Interviewer: The site on this bacterial acyl carrier protein includes a distinctive serine, in the position where such proteins typically carry their phosphopantetheine arm.

The target is: MPGPSTTPDAAARPAGTPDRASVQSRTGERDRVLSDVVAMITEVIGPDELVGIDIGDDTSFQEDLEVESIEFVALSEQLMARYGAEVDFVGWMASMELDEIIALTVGDLVDFVVAPA

The starting nanobody is: EVQLVESGGGLVRAGGSLRLSCAASLRSSDYIIYFAGWFRQDPGKEREFVAAISWSSGYTSYPDSVKGRFTISKDNARNAVYLQMNNLKPEDTAVYYCAVLTYNRRSGRLEKYWGQGTQVTVSS

A model of the two together, with the target as the first chain:
Amino acid sequence: MPGPSTTPDAAARPAGTPDRASVQSRTGERDRVLSDVVAMITEVIGPDELVGIDIGDDTSFQEDLEVESIEFVALSEQLMARYGAEVDFVGWMASMELDEIIALTVGDLVDFVVAPA
Amino acid sequence: EVQLVESGGGLVRAGGSLRLSCAASLRSSDYIIYFAGWFRQDPGKEREFVAAISWSSGYTSYPDSVKGRFTISKDNARNAVYLQMNNLKPEDTAVYYCAVLTYNRRSGRLEKYWGQGTQVTVSS
Repeated sequence: MPGPSTTPDAAARPAGTPDRASVQSRTGERDRVLSDVVAMITEVIGPDELVGIDIGDDTSFQEDLEVESIEFVALSEQLMARYGAEVDFVGWMASMELDEIIALTVGDLVDFVVAPA
Repeated sequence: EVQLVESGGGLVRAGGSLRLSCAASLRSSDYIIYFAGWFRQDPGKEREFVAAISWSSGYTSYPDSVKGRFTISKDNARNAVYLQMNNLKPEDTAVYYCAVLTYNRRSGRLEKYWGQGTQVTVSS
């Protein structure tokens, strides 16, 4: 080949992660966002209501945490105050069908917050 | 229960403006509007998100196709939602629907309500 070694090694490059720093930054950000969301849930619901509950990605707001609508609204207001400049929470909520909102998990919320705009 | 009535649609030339209104009739003070929005639908296509507003915080959202041209607003006292549509294009032609997500402070239930729609037609 007349050209050295440029790397047309497209098969070796992950197509979905063109920048290793970007991938690692999002993973660390996800852990931080999950921790923030768990803290917000605890503040809204109260730590006494969470006794015996480990909050993780698969935790459902309605089924597992039994969050009432007023508590969910309070949580969403805190999320918008914290993340509203960075993520389109309003568009996300407006676009979901009611059944999707009822089935929402903590992981779904965290994934939305950390997703690229 | 909540009833929504849209108005303000019509025929307008490309580049023109229209203002849509949506009046929400709440049967009791137990129903609280949480989010409101506008959607549109061409015949034979899926409903498309156009604009939304959080009732308490006032944060808004728009897709790129209308951002900068459309503005959602609300009047809390009247339980009304508005869509100001400027610089209209033929591709904005659709039936426009108002929607609200409510909660009931007594039952704790979330509910979503839709209006019947108002036609907007933009001629070239």

How do they meet?

Designer: All structures and binding effects here are computed, not measured. Numbering is sequential along each chain, not by an antibody scheme. The binder's CDR3 lies against that serine, target S69, and reaches target I101. CDR1 covers a mostly hydrophobic patch including target F72, V73 and M93, while CDR2 meets target E77, M80 and D88. This design is our first reference.

Interviewer: Take binder mutations Y to T at position 34 and L to F at position 101. Is that variant a stronger binder?

Designer: No, it's predicted to be far weaker. In CDR1, Y34 rests on target F72 and V73 and hydrogen-bonds to S76; the short threonine keeps only V73. In CDR3, F101 adds target A94 to its contact with I101. Losing the tyrosine's reach is the likelier cost.

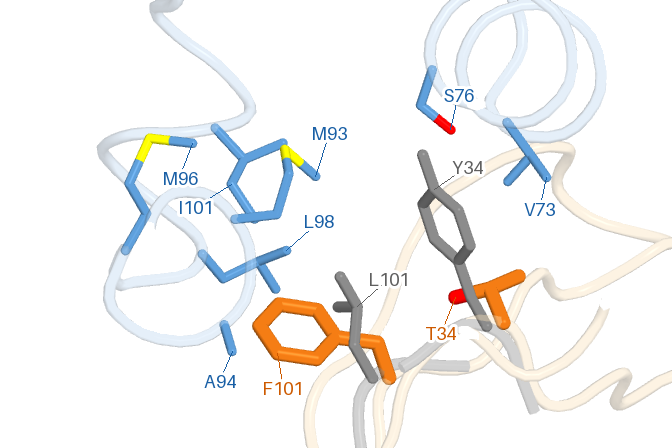
Y to T at position 34 and L to F at position 101 near target V73, S76, A94 and I101, with old side chains gray, new ones orange and target residues blue. The close-ups each come from a single predicted structure, whose polar contacts are dashed; the description keeps to bonds found in a majority of the models.

Interviewer: Say whether Y to R at position 34, with L to I at position 110, raises binding.

Designer: It doesn't; predicted binding drops sharply, and the complex has no reliable arrangement. Arginine may suit the tyrosine's hydrophobic surroundings poorly, though binder L110, which lies against target S69, changes too.

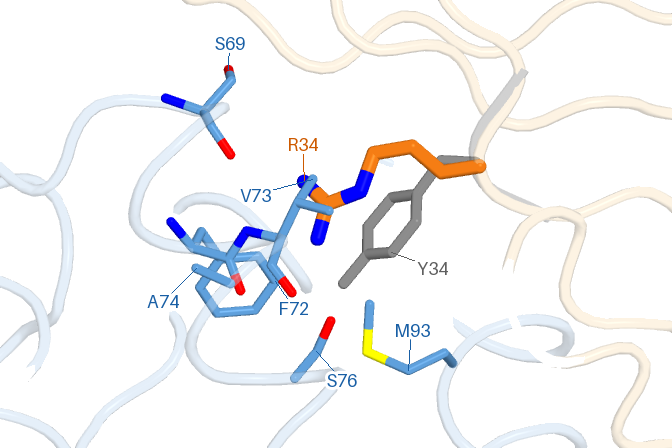
Y to R at position 34, overlaid on the reference pose, near target F72, V73 and S76.

Interviewer: In the model, do L to I at position 101 and K to M at position 112 tighten or loosen the complex?

Designer: They loosen it. The binder's new isoleucine only grazes target I101. Methionine touches target L98 but cannot replace lysine's hydrogen bonds to the backbone of A94 and M96. Either loss could matter.

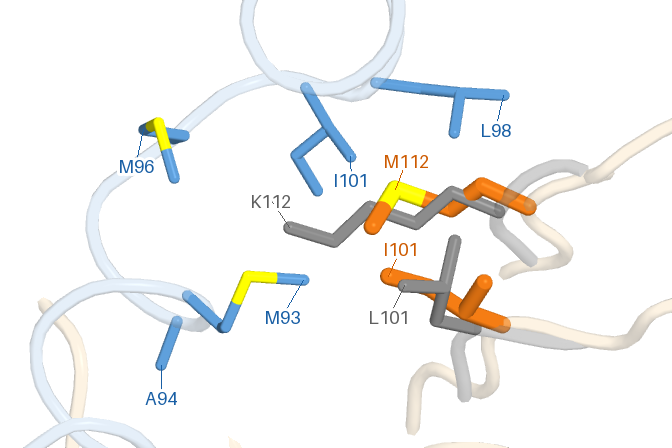
L to I at position 101 and K to M at position 112 near target A94, M96, L98 and I101.

Interviewer: Will S to L at position 54, with R to K at position 105, bind the target worse?

Designer: No, better, by prediction, and this becomes the reference. In CDR2, S54 sits against target M80, whereas leucine brushes E77, M80 and V90. Neither residue at binder position 105 makes steady contact. Binder S57 gains a hydrogen bond to target E77 and binder L110 leaves S69, so the benefit may be indirect.

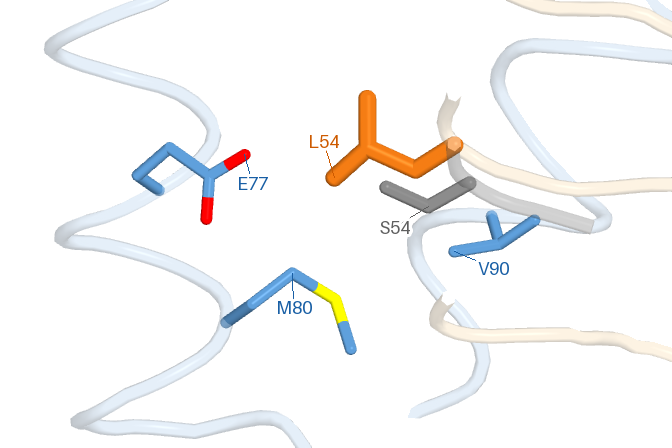
S to L at position 54 near target E77, M80 and V90.

Interviewer: Do S to T at position 57 and S to Q at position 61 make a stronger binder?

Designer: No, a much weaker one in the model, with no dependable pose. The original serines hydrogen-bond to target E77 and D88, respectively. Larger side chains may not fit those spots.

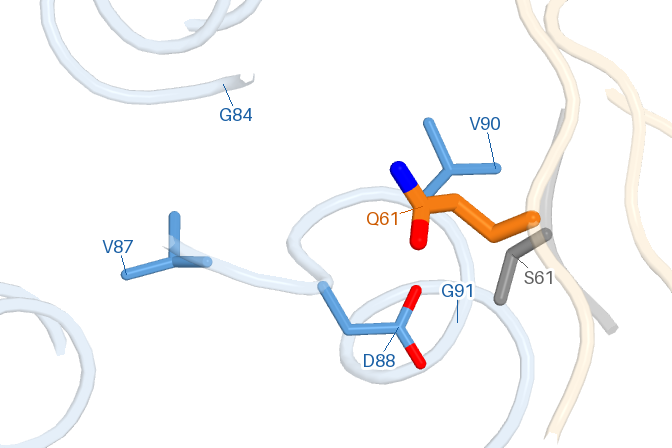
S to Q at position 61 near target D88 and V90.

Interviewer: Say whether I to F at position 53, with G to E at position 108, raises binding.

Designer: It doesn't; it lowers predicted binding. Either residue at binder position 53 just skims target V90. The backbone of binder G108 hydrogen-bonds to target S69, while glutamate brings negative charge close to target E68, probably causing repulsion.

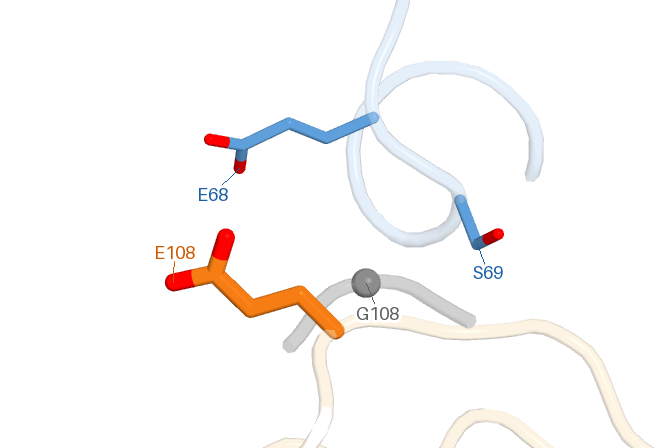
G to E at position 108 near target E68 and S69.

Interviewer: Do S to G at position 56 and Y to F at position 103 tighten or loosen the complex?

Designer: Neither; modelled binding is about unchanged, so the reference stays. Binder positions 56 and 57 both lose their hydrogen bonds to target E77. In CDR3, F103 keeps target S69 and trades V73 for F72. New packing elsewhere, including on target A94, may compensate.

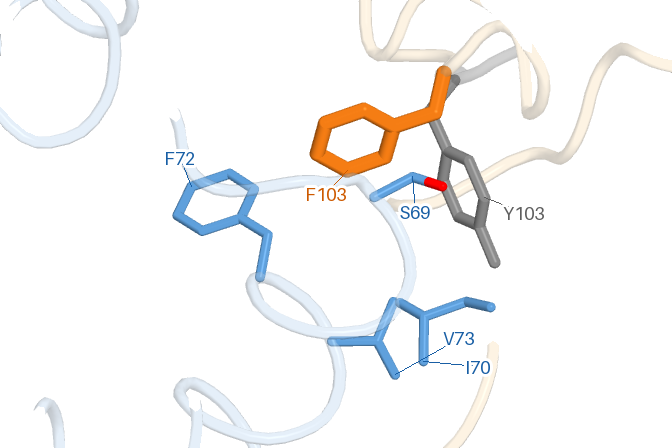
Y to F at position 103 near target S69, F72 and V73.

Interviewer: Will S to T at both positions 56 and 57 bind worse?

Designer: Yes, it's predicted to. T56 keeps the hydrogen bond to target E77, but T57 merely leans on it, and binder Y34 loses its packing against target S76. The extra methyl groups may nudge the loop out of place.

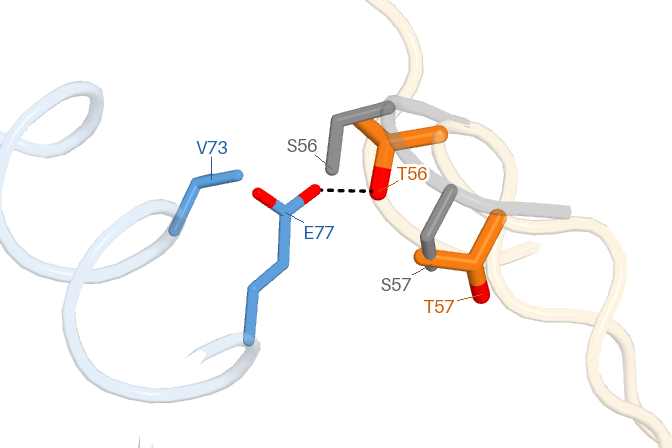
S to T at positions 56 and 57 near target V73 and E77.

Interviewer: Do A to Y at position 52 and K to E at position 112 give a stronger binder?

Designer: No, the prediction is far weaker, with no trustworthy pose. Binder A52 lightly touches target V90 and A94, where tyrosine may lack room. Glutamate also cannot donate lysine's hydrogen bonds to the target backbone.

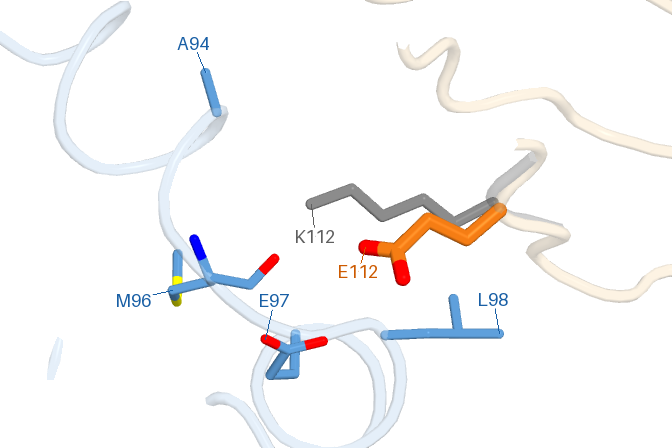
K to E at position 112, overlaid on the reference pose, near target A94, M96 and E97.

Interviewer: Say whether Y to L at position 103, with R to T at position 109, raises binding.

Designer: It does in the model, giving a new reference. Leucine keeps target S69 and exchanges V73 for F72. T109 grazes target Q62, where arginine has no steady contact. Binder F35 gains target F89, and the backbones of binder K105 and G108 bond to target S69 and Q62. Perhaps the smaller leucine lets CDR3 settle closer.

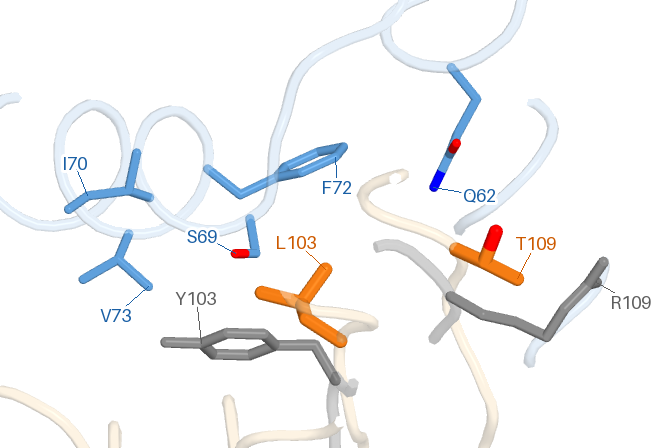
Y to L at position 103 and R to T at position 109 near target Q62, S69 and F72.

Interviewer: Do L to S at position 54 and L to Y at position 103 tighten or loosen the complex?

Designer: They loosen the modelled complex greatly. Binder L54 by now rests on target S76, while serine only brushes V90. Tyrosine swaps target F72 for I70, and the new contacts of binder F35, K105 and G108 all vanish.

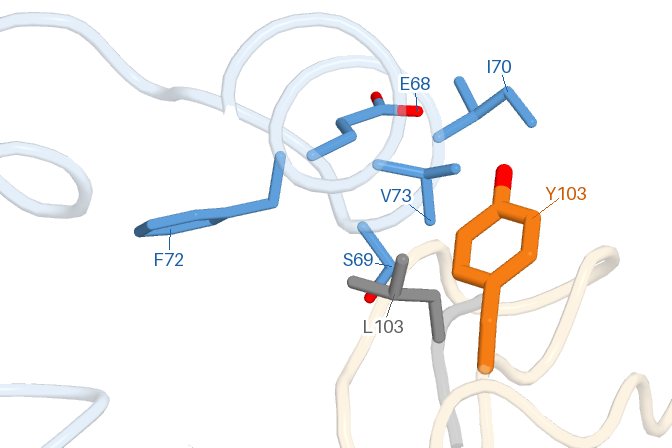
L to Y at position 103 near target S69, I70 and F72.

Interviewer: Will L to Y at position 103, with L to I at position 110, bind worse?

Designer: Yes, far worse, as computed. Tyrosine again misses target F72, and binder position 110 moves from target Q62 and I101 to S69. The same contacts vanish even with binder L54 kept, which points toward the tyrosine.

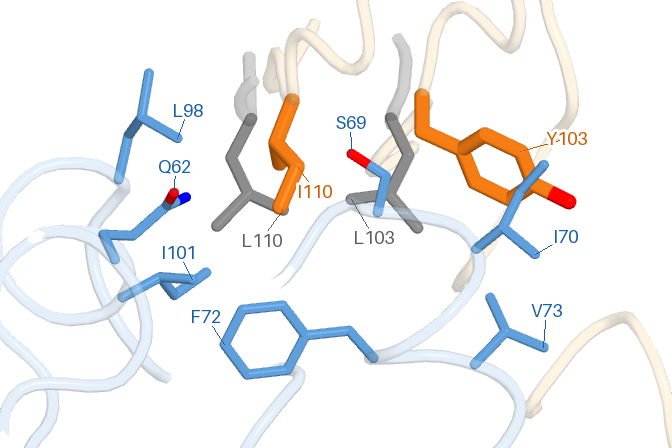
L to Y at position 103 and L to I at position 110 near target Q62, S69, F72 and I101.

Interviewer: Do T to R at position 109 and L to I at position 110 make a stronger binder?

Designer: Yes, stronger in the prediction, and this is now the reference. Arginine, like threonine, only grazes target Q62. I110 keeps leucine's packing on target Q62 and I101 and adds a backbone hydrogen bond to Q62. Binder K105 and G108 now pair backbone to backbone with target S69 and V67. Isoleucine's branching may favor that loop shape, though neither mutation is tested alone.

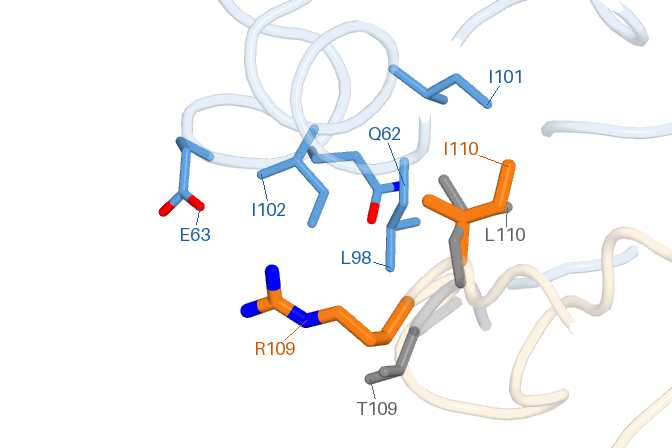
T to R at position 109 and L to I at position 110 near target Q62 and I101.

Interviewer: Say whether F to T at position 35, with L to S at position 103, raises binding.

Designer: It doesn't; predicted binding falls steeply. Binder F35 covers target F89, V90 and M93, while threonine holds nothing steadily. S103 keeps target S69 but loses F72. Both mutations remove hydrophobic bulk that probably anchors the loops.

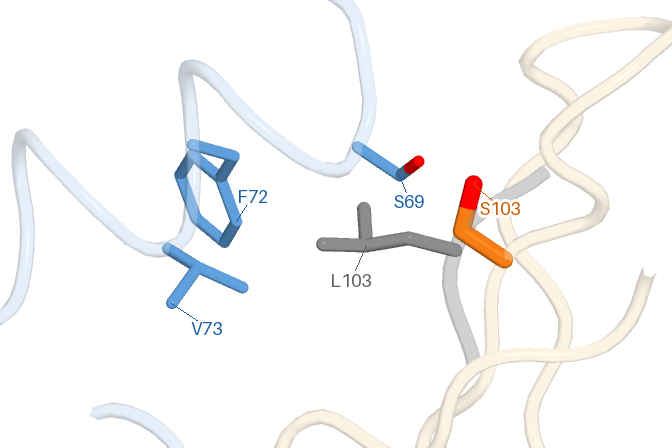
L to S at position 103 near target S69, F72 and V73.

Interviewer: Do Y to I at position 59 and S to P at position 61 tighten or loosen the complex?

Designer: They loosen it markedly in the model, leaving the pose uncertain. Binder Y59 lies on target M80, which isoleucine may not reach. Proline lacks a hydroxyl to bond with target D88 and could distort the backbone.

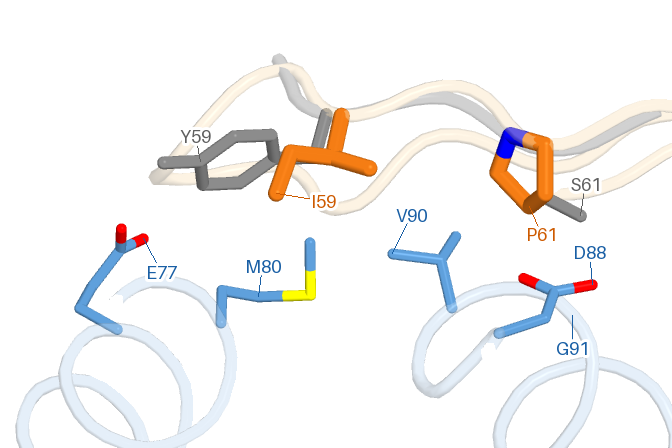
Y to I at position 59 and S to P at position 61, overlaid on the reference pose, near target M80 and D88.

Interviewer: Will L to R at position 103, with R to Q at position 109, bind worse?

Designer: Yes, much worse, the model says. R103 forms a salt bridge with target E68 and bonds to the V67 backbone, but abandons S69 and F72. Q109 loses the light touch on target Q62. The charge pair apparently cannot repay the lost packing.

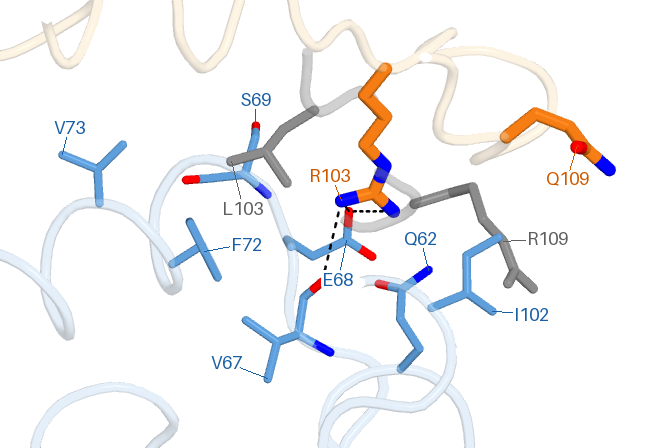
L to R at position 103 and R to Q at position 109 near target Q62, V67, E68 and F72.

Interviewer: Do L to K at position 54 and Y to L at position 59 give a stronger binder?

Designer: No, a far weaker one by prediction, without a reliable pose. The original residues rest on target S76 and M80, respectively. Burying a charge or losing the aromatic ring could be responsible.

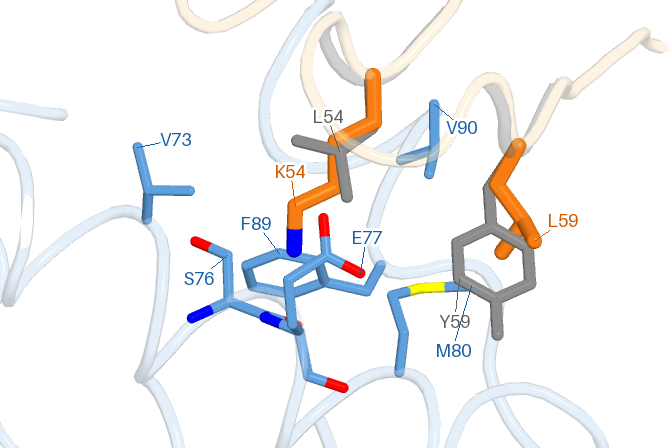
L to K at position 54 and Y to L at position 59, overlaid on the reference pose, near target S76 and M80.

Interviewer: Say whether L to Y at position 103, with E to Y at position 111, raises binding.

Designer: It doesn't; computed binding is far lower. Y111 loses glutamate's faint contact with target L98. Y103 trades target F72 for V73, and binder K105 and G108 again lose backbone bonds to target S69 and Q62.

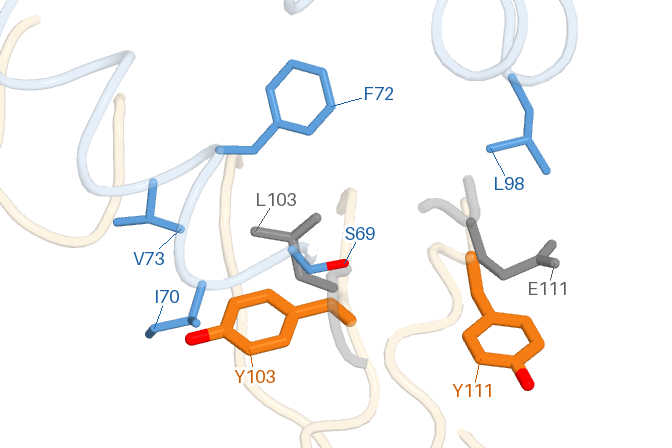
L to Y at positions 103 and E to Y at position 111 near target S69, F72, V73 and L98.

Interviewer: Which design is best overall?

Designer: The current reference, predicted to bind far better than the start, with a confidently modelled interface. It carries S to L at position 54, Y to L at position 103, R to K at position 105 and L to I at position 110.

Its sequence is: EVQLVESGGGLVRAGGSLRLSCAASLRSSDYIIYFAGWFRQDPGKEREFVAAILWSSGYTSYPDSVKGRFTISKDNARNAVYLQMNNLKPEDTAVYYCAVLTLNKRSGRIEKYWGQGTQVTVSS

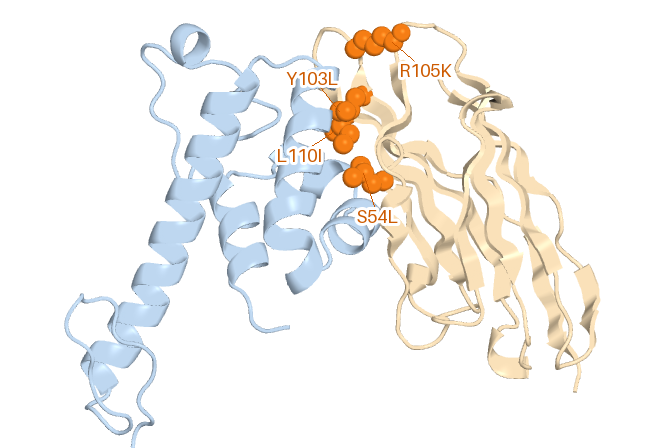
The whole final complex, with the target pale blue, the binder pale orange and side chains that differ from the start as orange spheres.

Interviewer: What does this target want from a binder?

Designer: Mutations come in pairs, so individual preferences are inferences. The predictions favor aromatic binder residues Y34 over target V73 and S76, F35 over F89, V90 and M93, and Y59 over M80. They favor small hydroxyl side chains at binder positions 56, 57 and 61, facing target E77 and D88, although the E77 bonds look replaceable. Leucines suit binder positions 54 and 101, and binder K112 donates hydrogen bonds to the target backbone at A94 and M96.

The clearest preference is for a medium-sized hydrophobic residue at binder position 103, against target S69 and F72. With binder I110 on target Q62 and I101, it accompanies a CDR3 backbone bonded to target Q62, V67 and S69. The predictions argue against tyrosine, serine or arginine at position 103, removing the aromatic anchors, enlarging the CDR2 serines at 57 and 61, and placing negative charge beside target E68.